Researcher: An arginine on a loop of the target, a bacterial helix-turn-helix transcriptional regulator, faces the CDR3 of this nanobody.

The target sequence is: MKPMKHTEIKQQFGAAIRKLRMEQKMTQEELAGRTGLHRTYISEVERGERNVSLENIVKLANALRTHVSSVFLLIEKGE

The starting nanobody is: QVQLAESGGGLVQAGGSLRLSCAASGRTSDINIMGWFRQAPGKERDFVAGINVGLGNTYYADSVKGRFTITRDNYKNTLYLQMDSLKPEDTAVYYCKGEVNLPRTGGVKDVWGQGTLVTVSS

Here is the predicted structure of the unmutated complex.
């Protein structure tokens, strides 16, 4: 198992969220509405511009109807 | 169990308005997300509008923003879609959807209504 670099995690997490959202044909507006987060925040997360809080990680995973662990497995498999 | 029943569809002229209703019955306290979808002939079912039941925030497809308004009456367990400035491309069968938490298994289940036809003539 190759260790993840902390300097890349925001970009990797954002890419995983974008991939899961797009697989469901869900817009950023829909994800924002499902999480209660602002659309601008969703856009920034997907671009890797936000250090996402633990609570927001959970909100995002729930809104995408997936497990938190599945999001990080996607990140790790994409290395 | 949750059951959803739509009503309010019909024929309307372009530029007109229509209000759809979706009555939810059964174990409605388990519904966490409600929304409207539509399916035009030969196309896939597309998202229209949604509401997070717990938070109350609403969200819309780009094609309907500013023209459609989703609301929910918590007392009556009824979801509404106010459709204004209707266009022929809004012609579709409109479906109500509920996303229902499954406490025993921890998953989420989709429940759909039967659909109501909206036809917008020019």
């Amino acid at each position: 198992m190759k260790p993840m670099k902390h300097t890349e995690i925001k970009q990797q997490f954002g890419a995983a969220i974008r991939k899961l959202r797009m697989e469901q044909k869900m817009t950023q507006e829909e994800l924002a509405g499902r999480t209660g987060l602002h659309r601008t925040y969703i856009s920034e997360v997907e671009r890797g511009e936000r250090n996402v809080s633990l609570e927001n990680i959970v909100k995002l995973a729930n809104a995408l109807r997936t497990h938190v662990s599945s999001v990080f497995l996607l990140i790790e498999k994409g290395e | 169990q949750v059951q959803l029943a739509e009503s309010g569809g019909g024929l309307v002229q372009a530029g007109g308005s229509l209000r759809l209703s979706c009555a939810a019955s059964g174990r409605t306290s388990d519904i966490n997300i409600m929304g409207w979808f539509r399916q035009a002939p030969g196309k896939e079912r597309d998202f229209v509008a949604g509401i997070n039941v717990g938070l109350g925030n609403t969200y819309y497809a780009d094609s309907v923003k500013g023209r459609f308004t989703i609301t929910r009456d918590n007392y009556k367990n009824t979801l509404y879609l106010q459709m204004d400035s209707l266009k022929p491309e809004d012609t579709a069968v409109y479906y109500c959807k509920g996303e229902v938490n499954l406490p025993r298994t921890g998953g989420v289940k989709d429940v759909w209504g039967q659909g109501t036809l909206v036809t917008v003539s020019s």

How do they meet?

Modeller: Every structure and binding effect here comes from computation, not measurement. Numbering runs sequentially along each chain, without an antibody scheme. That arginine is the target's Arg65, surrounded by the binder's Lys97, Glu99, Val108 and Asp110. CDR2 lies against a target helix carrying Glu30, Gly33 and Arg34. From the binder's framework, Glu44 and Lys65 form salt bridges with target Lys25 and Glu29, respectively.

Researcher: What does D110Y do in CDR3?

Modeller: It is predicted to be strongly deleterious. Binder Asp110 forms a salt bridge with target Arg65, and with tyrosine there the nanobody has no reliable placement. Losing the negative charge beside that arginine is a likely cause.

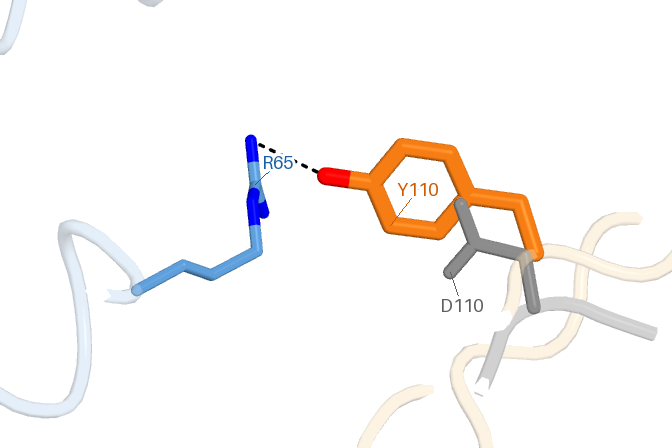
D110Y is shown beside target Arg65, with the old side chain gray, the new one orange and the target's residues blue. Each close-up shows one of several predicted models, with close polar atoms joined by dashes; the discussion ignores those that don't recur across predictions.

Researcher: And Y59V+K109F, in CDR2 and CDR3?

Modeller: Predicted affinity decreases sharply. Binder Tyr59 rests against target Glu30, Gly33 and Arg34, while binder Lys109 only grazes target Arg65. The variant's binding geometry is uncertain, and this pair alone cannot show which change is responsible.

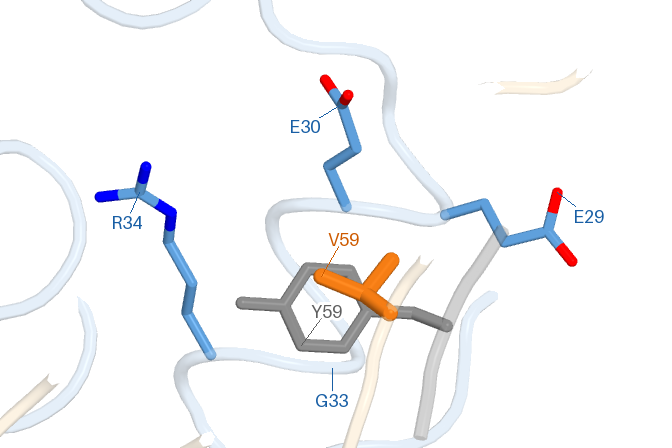
Y59V is shown with target Glu29, Glu30, Gly33 and Arg34.

Researcher: What about K97T in CDR3?

Modeller: Predicted affinity decreases greatly. Binder Lys97 sits near target Arg65, so removing its positive charge might seem helpful, yet the threonine variant cannot be placed with confidence. The contacts don't explain this loss.

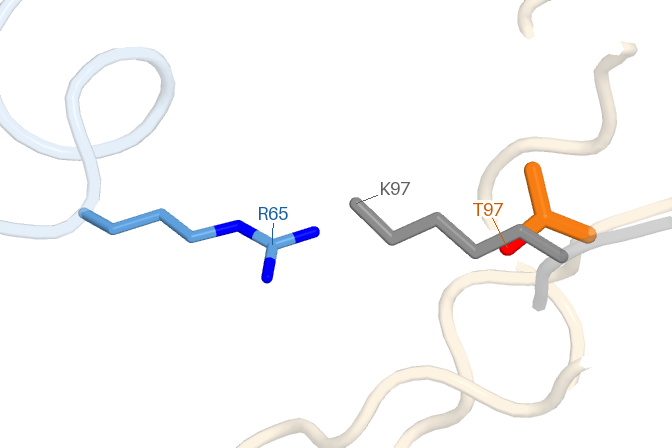
K97T is shown near target Arg65.

Researcher: How does Y59R fare?

Modeller: It is predicted to be highly deleterious. A flexible, charged chain replaces the ring lying on the target helix, and no dependable pose emerges. The acidic target Glu30 is nearby, but a positive charge apparently cannot substitute for the ring's packing.

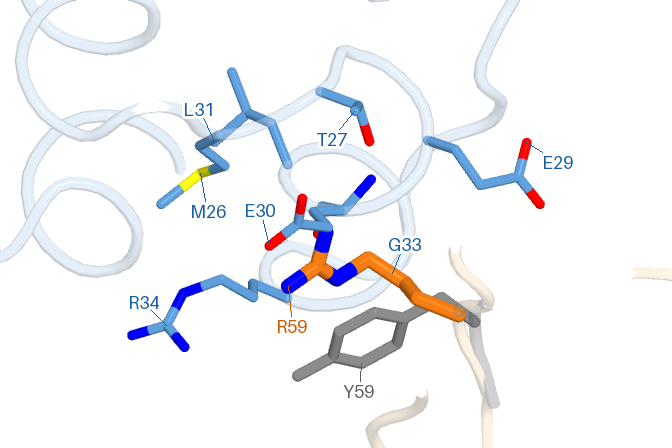
Y59R is overlaid on the earlier pose, near target Glu29, Glu30, Gly33 and Arg34.

Researcher: And Y59L?

Modeller: Predicted affinity decreases steeply, and the pose is again uncertain. Leucine is hydrophobic but lacks tyrosine's flat face, which suggests that hydrophobicity alone is insufficient over target Gly33.

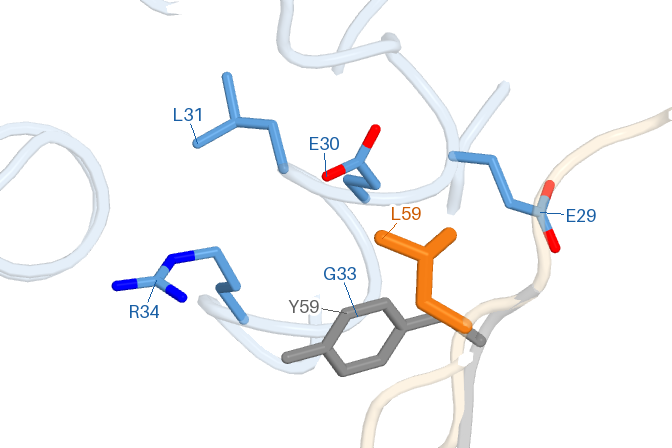
Y59L is overlaid on the earlier pose, beside target Glu30, Gly33 and Arg34.

Researcher: What happens with L55N in CDR2?

Modeller: It is predicted to be deleterious. Binder Leu55 brushes target Thr35 and Gly36, whereas asparagine makes no lasting contact. Binder Asn52 also loses its hydrogen bond to the backbone of target Arg34, and binder Lys97 ends up near that arginine's like charge. The cost may therefore be indirect.

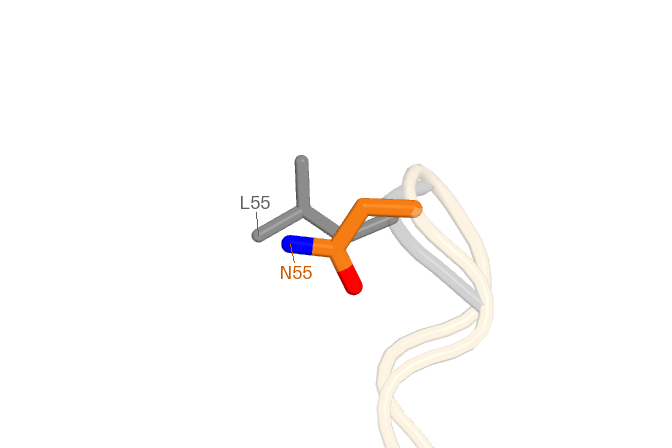
L55N is shown with the old binder overlaid on the new pose and no target residue close enough to draw.

Researcher: What does K109E do in CDR3?

Modeller: It is predicted to be neutral. Glutamate, like lysine, only skims target Arg65, probably too loosely for the charge reversal to matter. The starting nanobody remains the best design so far.

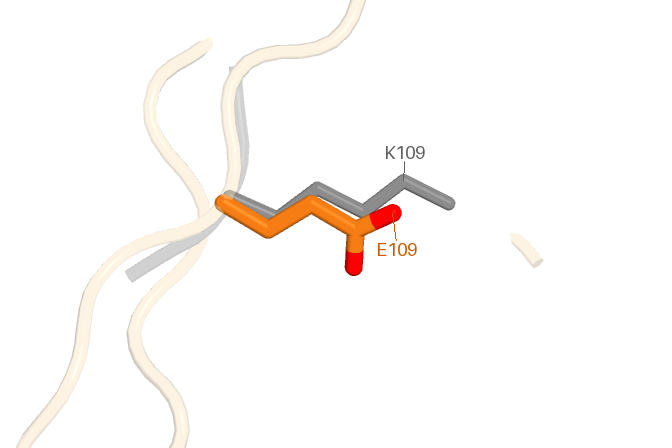
K109E is shown with no target residue near enough to draw.

Researcher: And E99T+V108F, both in CDR3?

Modeller: Together they are predicted to be strongly deleterious. Binder Glu99 forms salt bridges with target Arg34 and Arg65, and binder Val108 leans on the latter. The variant has no trustworthy pose. Losing the acid is a plausible cause, though the two changes aren't separated.

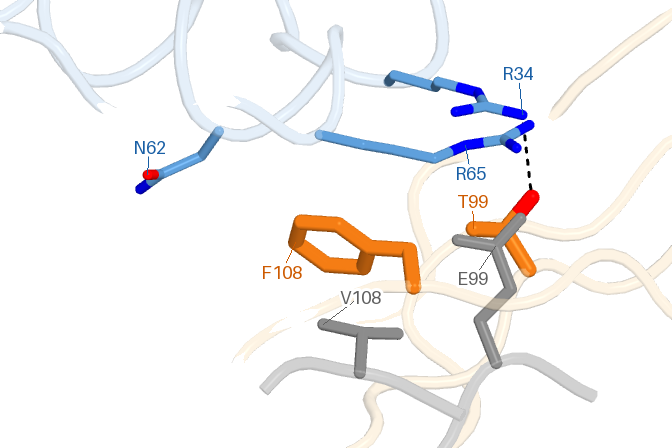
E99T+V108F is shown with target Arg34, Asn62 and Arg65.

Researcher: What about Y59V alone?

Modeller: Predicted affinity decreases sharply, with no convincing placement. Valine is probably too short to cover the helix as tyrosine does. This change is thus enough for a large loss without K109F.

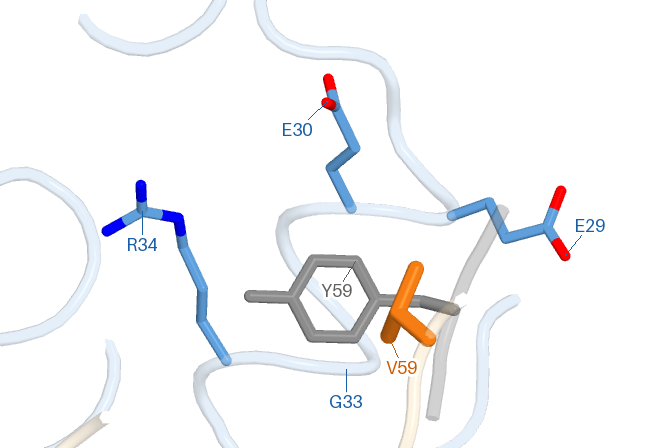
Y59V is shown facing target Glu29, Glu30, Gly33 and Arg34.

Researcher: How about Y59N+V108D?

Modeller: That pair is predicted to be severely deleterious. Small polar residues replace side chains that lie against the target's helix and Arg65, leaving the pose unresolved. Lost packing at either position could contribute, and the added acid does not rescue the variant.

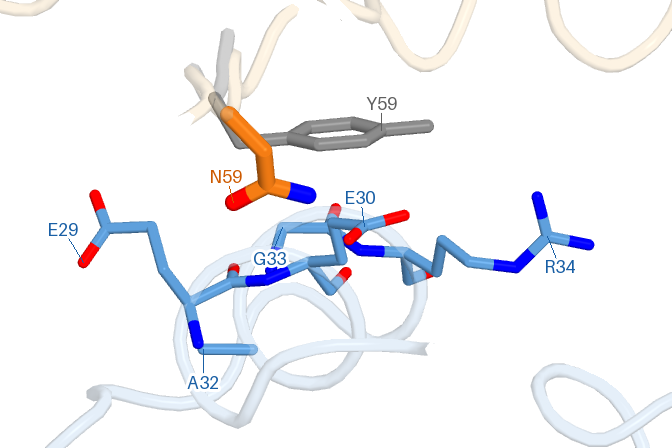
Y59N is overlaid on the earlier pose, with target Glu30, Gly33 and Arg34.

Researcher: What does N57R do in CDR2?

Modeller: Predicted affinity decreases greatly. Binder Asn57 lightly touches target Ala32, Gly33 and Gly36. Arginine may be too bulky so near the target backbone, although without a reliable pose that remains an inference.

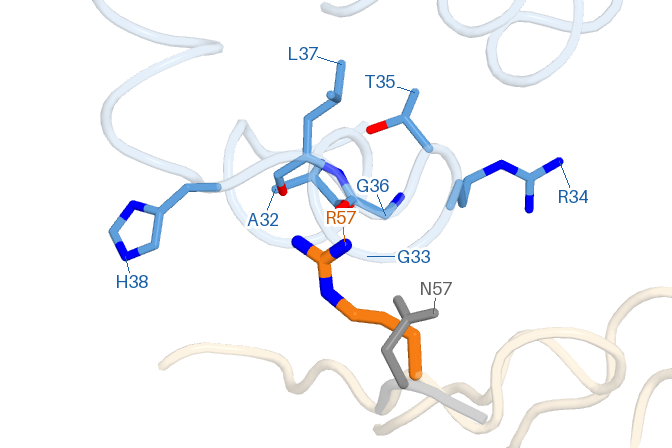
N57R is overlaid on the earlier pose, along target Ala32 through His38.

Researcher: And D110W?

Modeller: It is predicted to be strongly deleterious, with no well-defined complex. Aromatic rings can stack against arginine, but here neither tryptophan nor tyrosine seems able to replace the salt bridge to target Arg65.

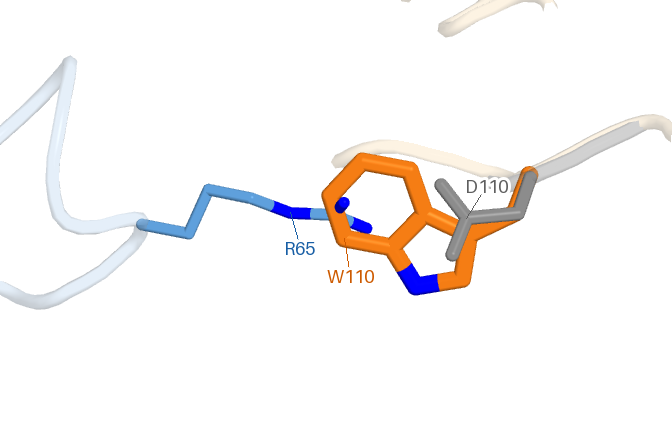
D110W is overlaid on the earlier pose, beside target Arg65.

Researcher: What comes of E99D?

Modeller: Predicted affinity decreases steeply, and the placement becomes unreliable. Aspartate keeps the charge but is one methylene shorter. Bridging target Arg34 and Arg65 therefore seems to require glutamate's reach.

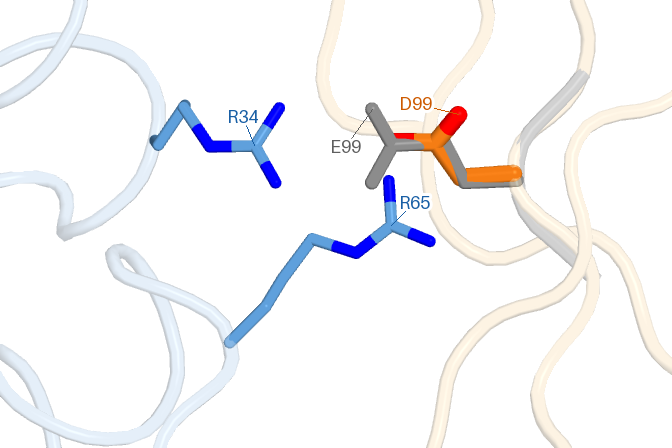
E99D is overlaid on the earlier pose, with target Arg34 and Arg65.

Researcher: How about Y59W+V108Y?

Modeller: This pair is predicted to be beneficial and becomes the best design so far. Binder Trp59 covers target Glu30, Gly33 and Arg34, as tyrosine does. Glycine has no side chain, so it plausibly leaves room for a broad ring against the helix. Binder Tyr108 keeps the packing against target Arg65 and adds a hydrogen bond to target Asn62, while the binder's framework Phe47 loses contact with target Glu30. Either change, or both, could supply the gain.

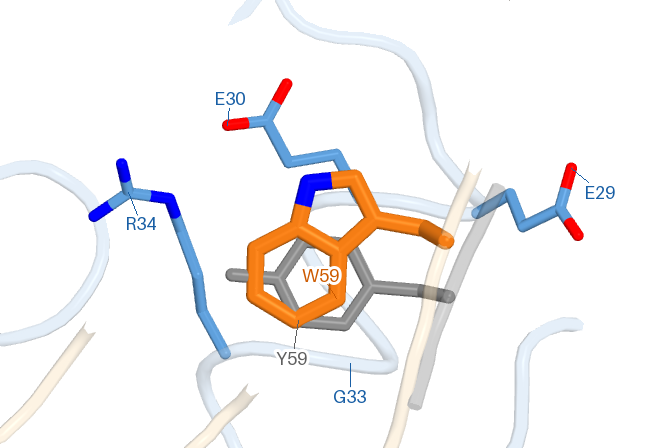
Y59W is shown with target Glu29, Glu30, Gly33 and Arg34.

Researcher: With those two carried forward, what does D110I do?

Modeller: Predicted affinity decreases. The salt bridge to target Arg65 gives way to a glancing contact from isoleucine. As with the aromatic replacements, the missing charge is the likely reason, and binder Asp110 stays.

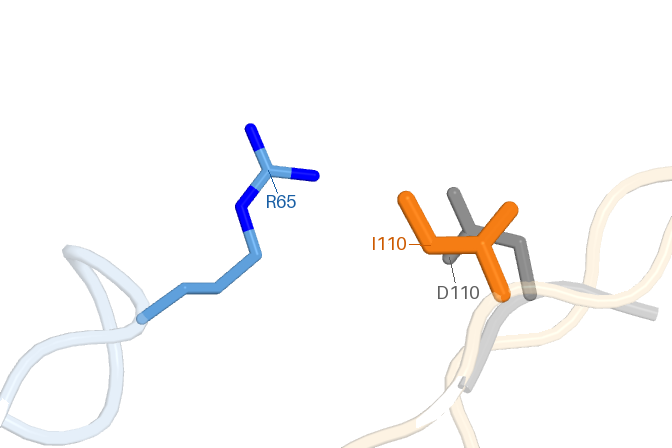
D110I is shown beside target Arg65.

Researcher: And N52R+Y108V, in CDR2 and CDR3?

Modeller: The combination is predicted to be highly deleterious. In the best design so far, binder Asn52 hydrogen-bonds to the backbone of target Gly33 and Arg34; arginine bonds to that of target Thr35 instead. Returning to valine at binder position 108 gives up steady contact with target Asn62 and Arg65. Both patches are disturbed, so the blame cannot be divided.

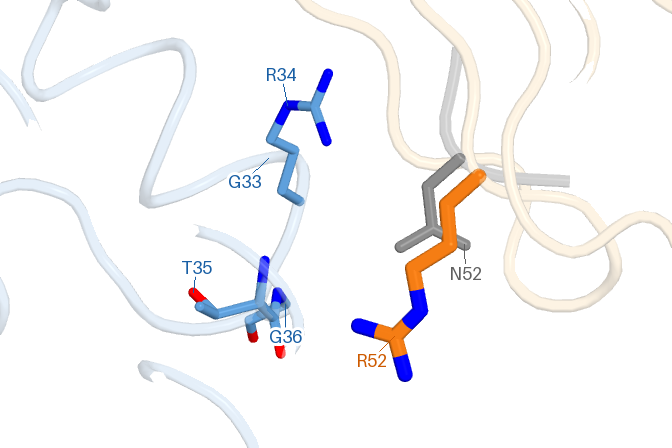
N52R is shown with target Gly33, Arg34, Thr35 and Gly36.

Researcher: What happens with N57S?

Modeller: Predicted affinity increases, and the change is kept. Binder Asn57 now rests on target Gly33; serine preserves that contact and adds a hydrogen bond to its backbone. A short side chain with a hydroxyl seems to suit this close approach.

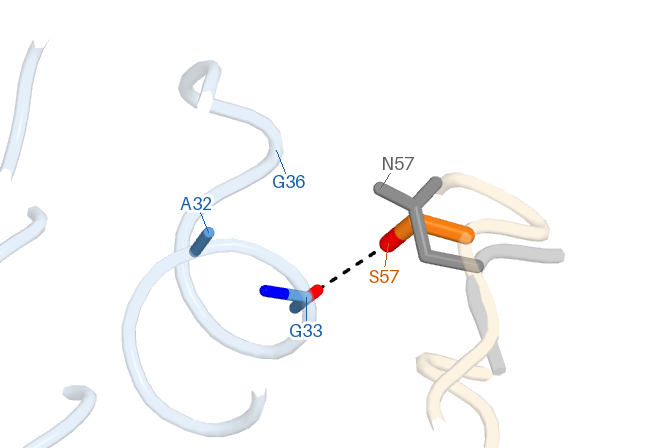
N57S is shown with target Ala32, Gly33 and Gly36.

Researcher: And S57G from there?

Modeller: It is predicted to be deleterious. Glycine loses both the hydrogen bond and the packing at target Gly33, suggesting that serine offers more than small size. Binder Ser57 stays.

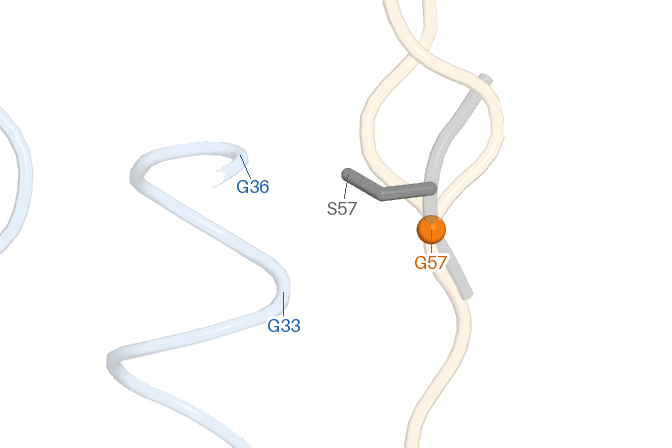
S57G is shown near target Gly33 and Gly36.

Researcher: What does I33W do in CDR1?

Modeller: It is predicted to be beneficial and is retained. Binder Ile33 contacts only target Arg34. Tryptophan hydrogen-bonds to that residue's backbone and spreads across target Arg34, Asn62, Ala63 and Arg65. The indole probably helps by offering both an NH donor and a wide face suited to arginine side chains.

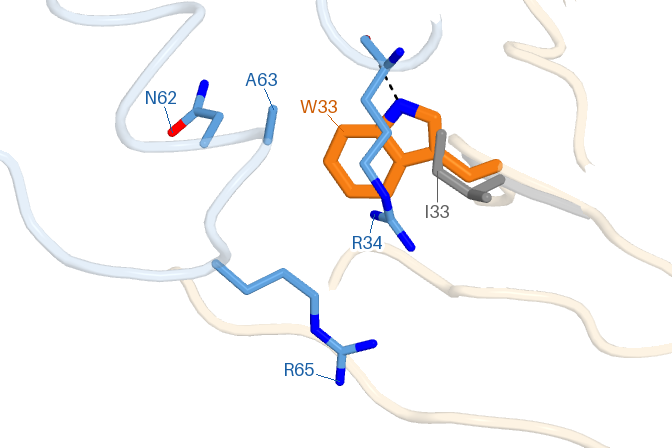
I33W is shown with target Arg34, Asn62, Ala63 and Arg65.

Researcher: Which design is best overall?

Modeller: The one carrying I33W+N57S+Y59W+V108Y. Its predicted affinity is far above the starting nanobody's, and its interface is modelled with moderate confidence.

Its sequence is: QVQLAESGGGLVQAGGSLRLSCAASGRTSDINWMGWFRQAPGKERDFVAGINVGLGSTWYADSVKGRFTITRDNYKNTLYLQMDSLKPEDTAVYYCKGEVNLPRTGGYKDVWGQGTLVTVSS

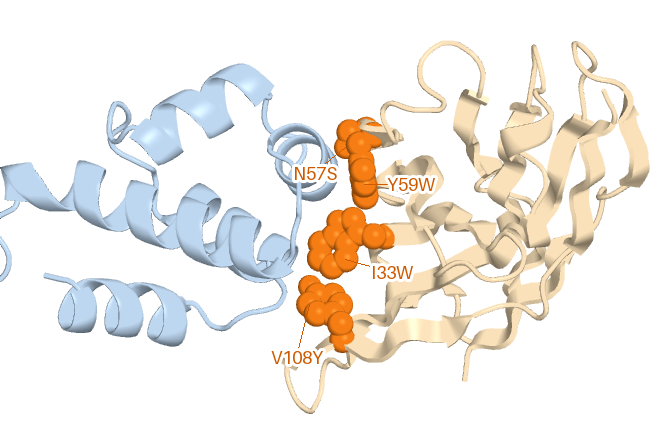
The final complex is shown with the target pale blue, the binder pale orange and the side chains of I33W+N57S+Y59W+V108Y as orange spheres.

Researcher: So what does this target want from a binder?

Modeller: Around target Arg34 and Arg65, the predictions favor acids and aromatic rings together. Binder Glu99 reaches both arginines, binder Asp110 pairs with Arg65, and binder Trp33 lies across the patch. Binder Tyr108 also rests on Arg65, though its hydrogen bond to target Asn62 is absent from the final model and its benefit is only seen alongside Y59W.

Along the helix at target Gly33, they favor a large aromatic at binder position 59, with binder Ser57 and Asn52 making hydrogen bonds to the target backbone. The binder's framework Lys65 keeps its salt bridge with target Glu29.

Within the binder, they disfavor removing the acid at 110, shortening the one at 99, losing the ring at 59, and placing arginine or glycine at 57. They also favor keeping Leu55 and Lys97, even though the first makes little contact and the second sits beside like charges.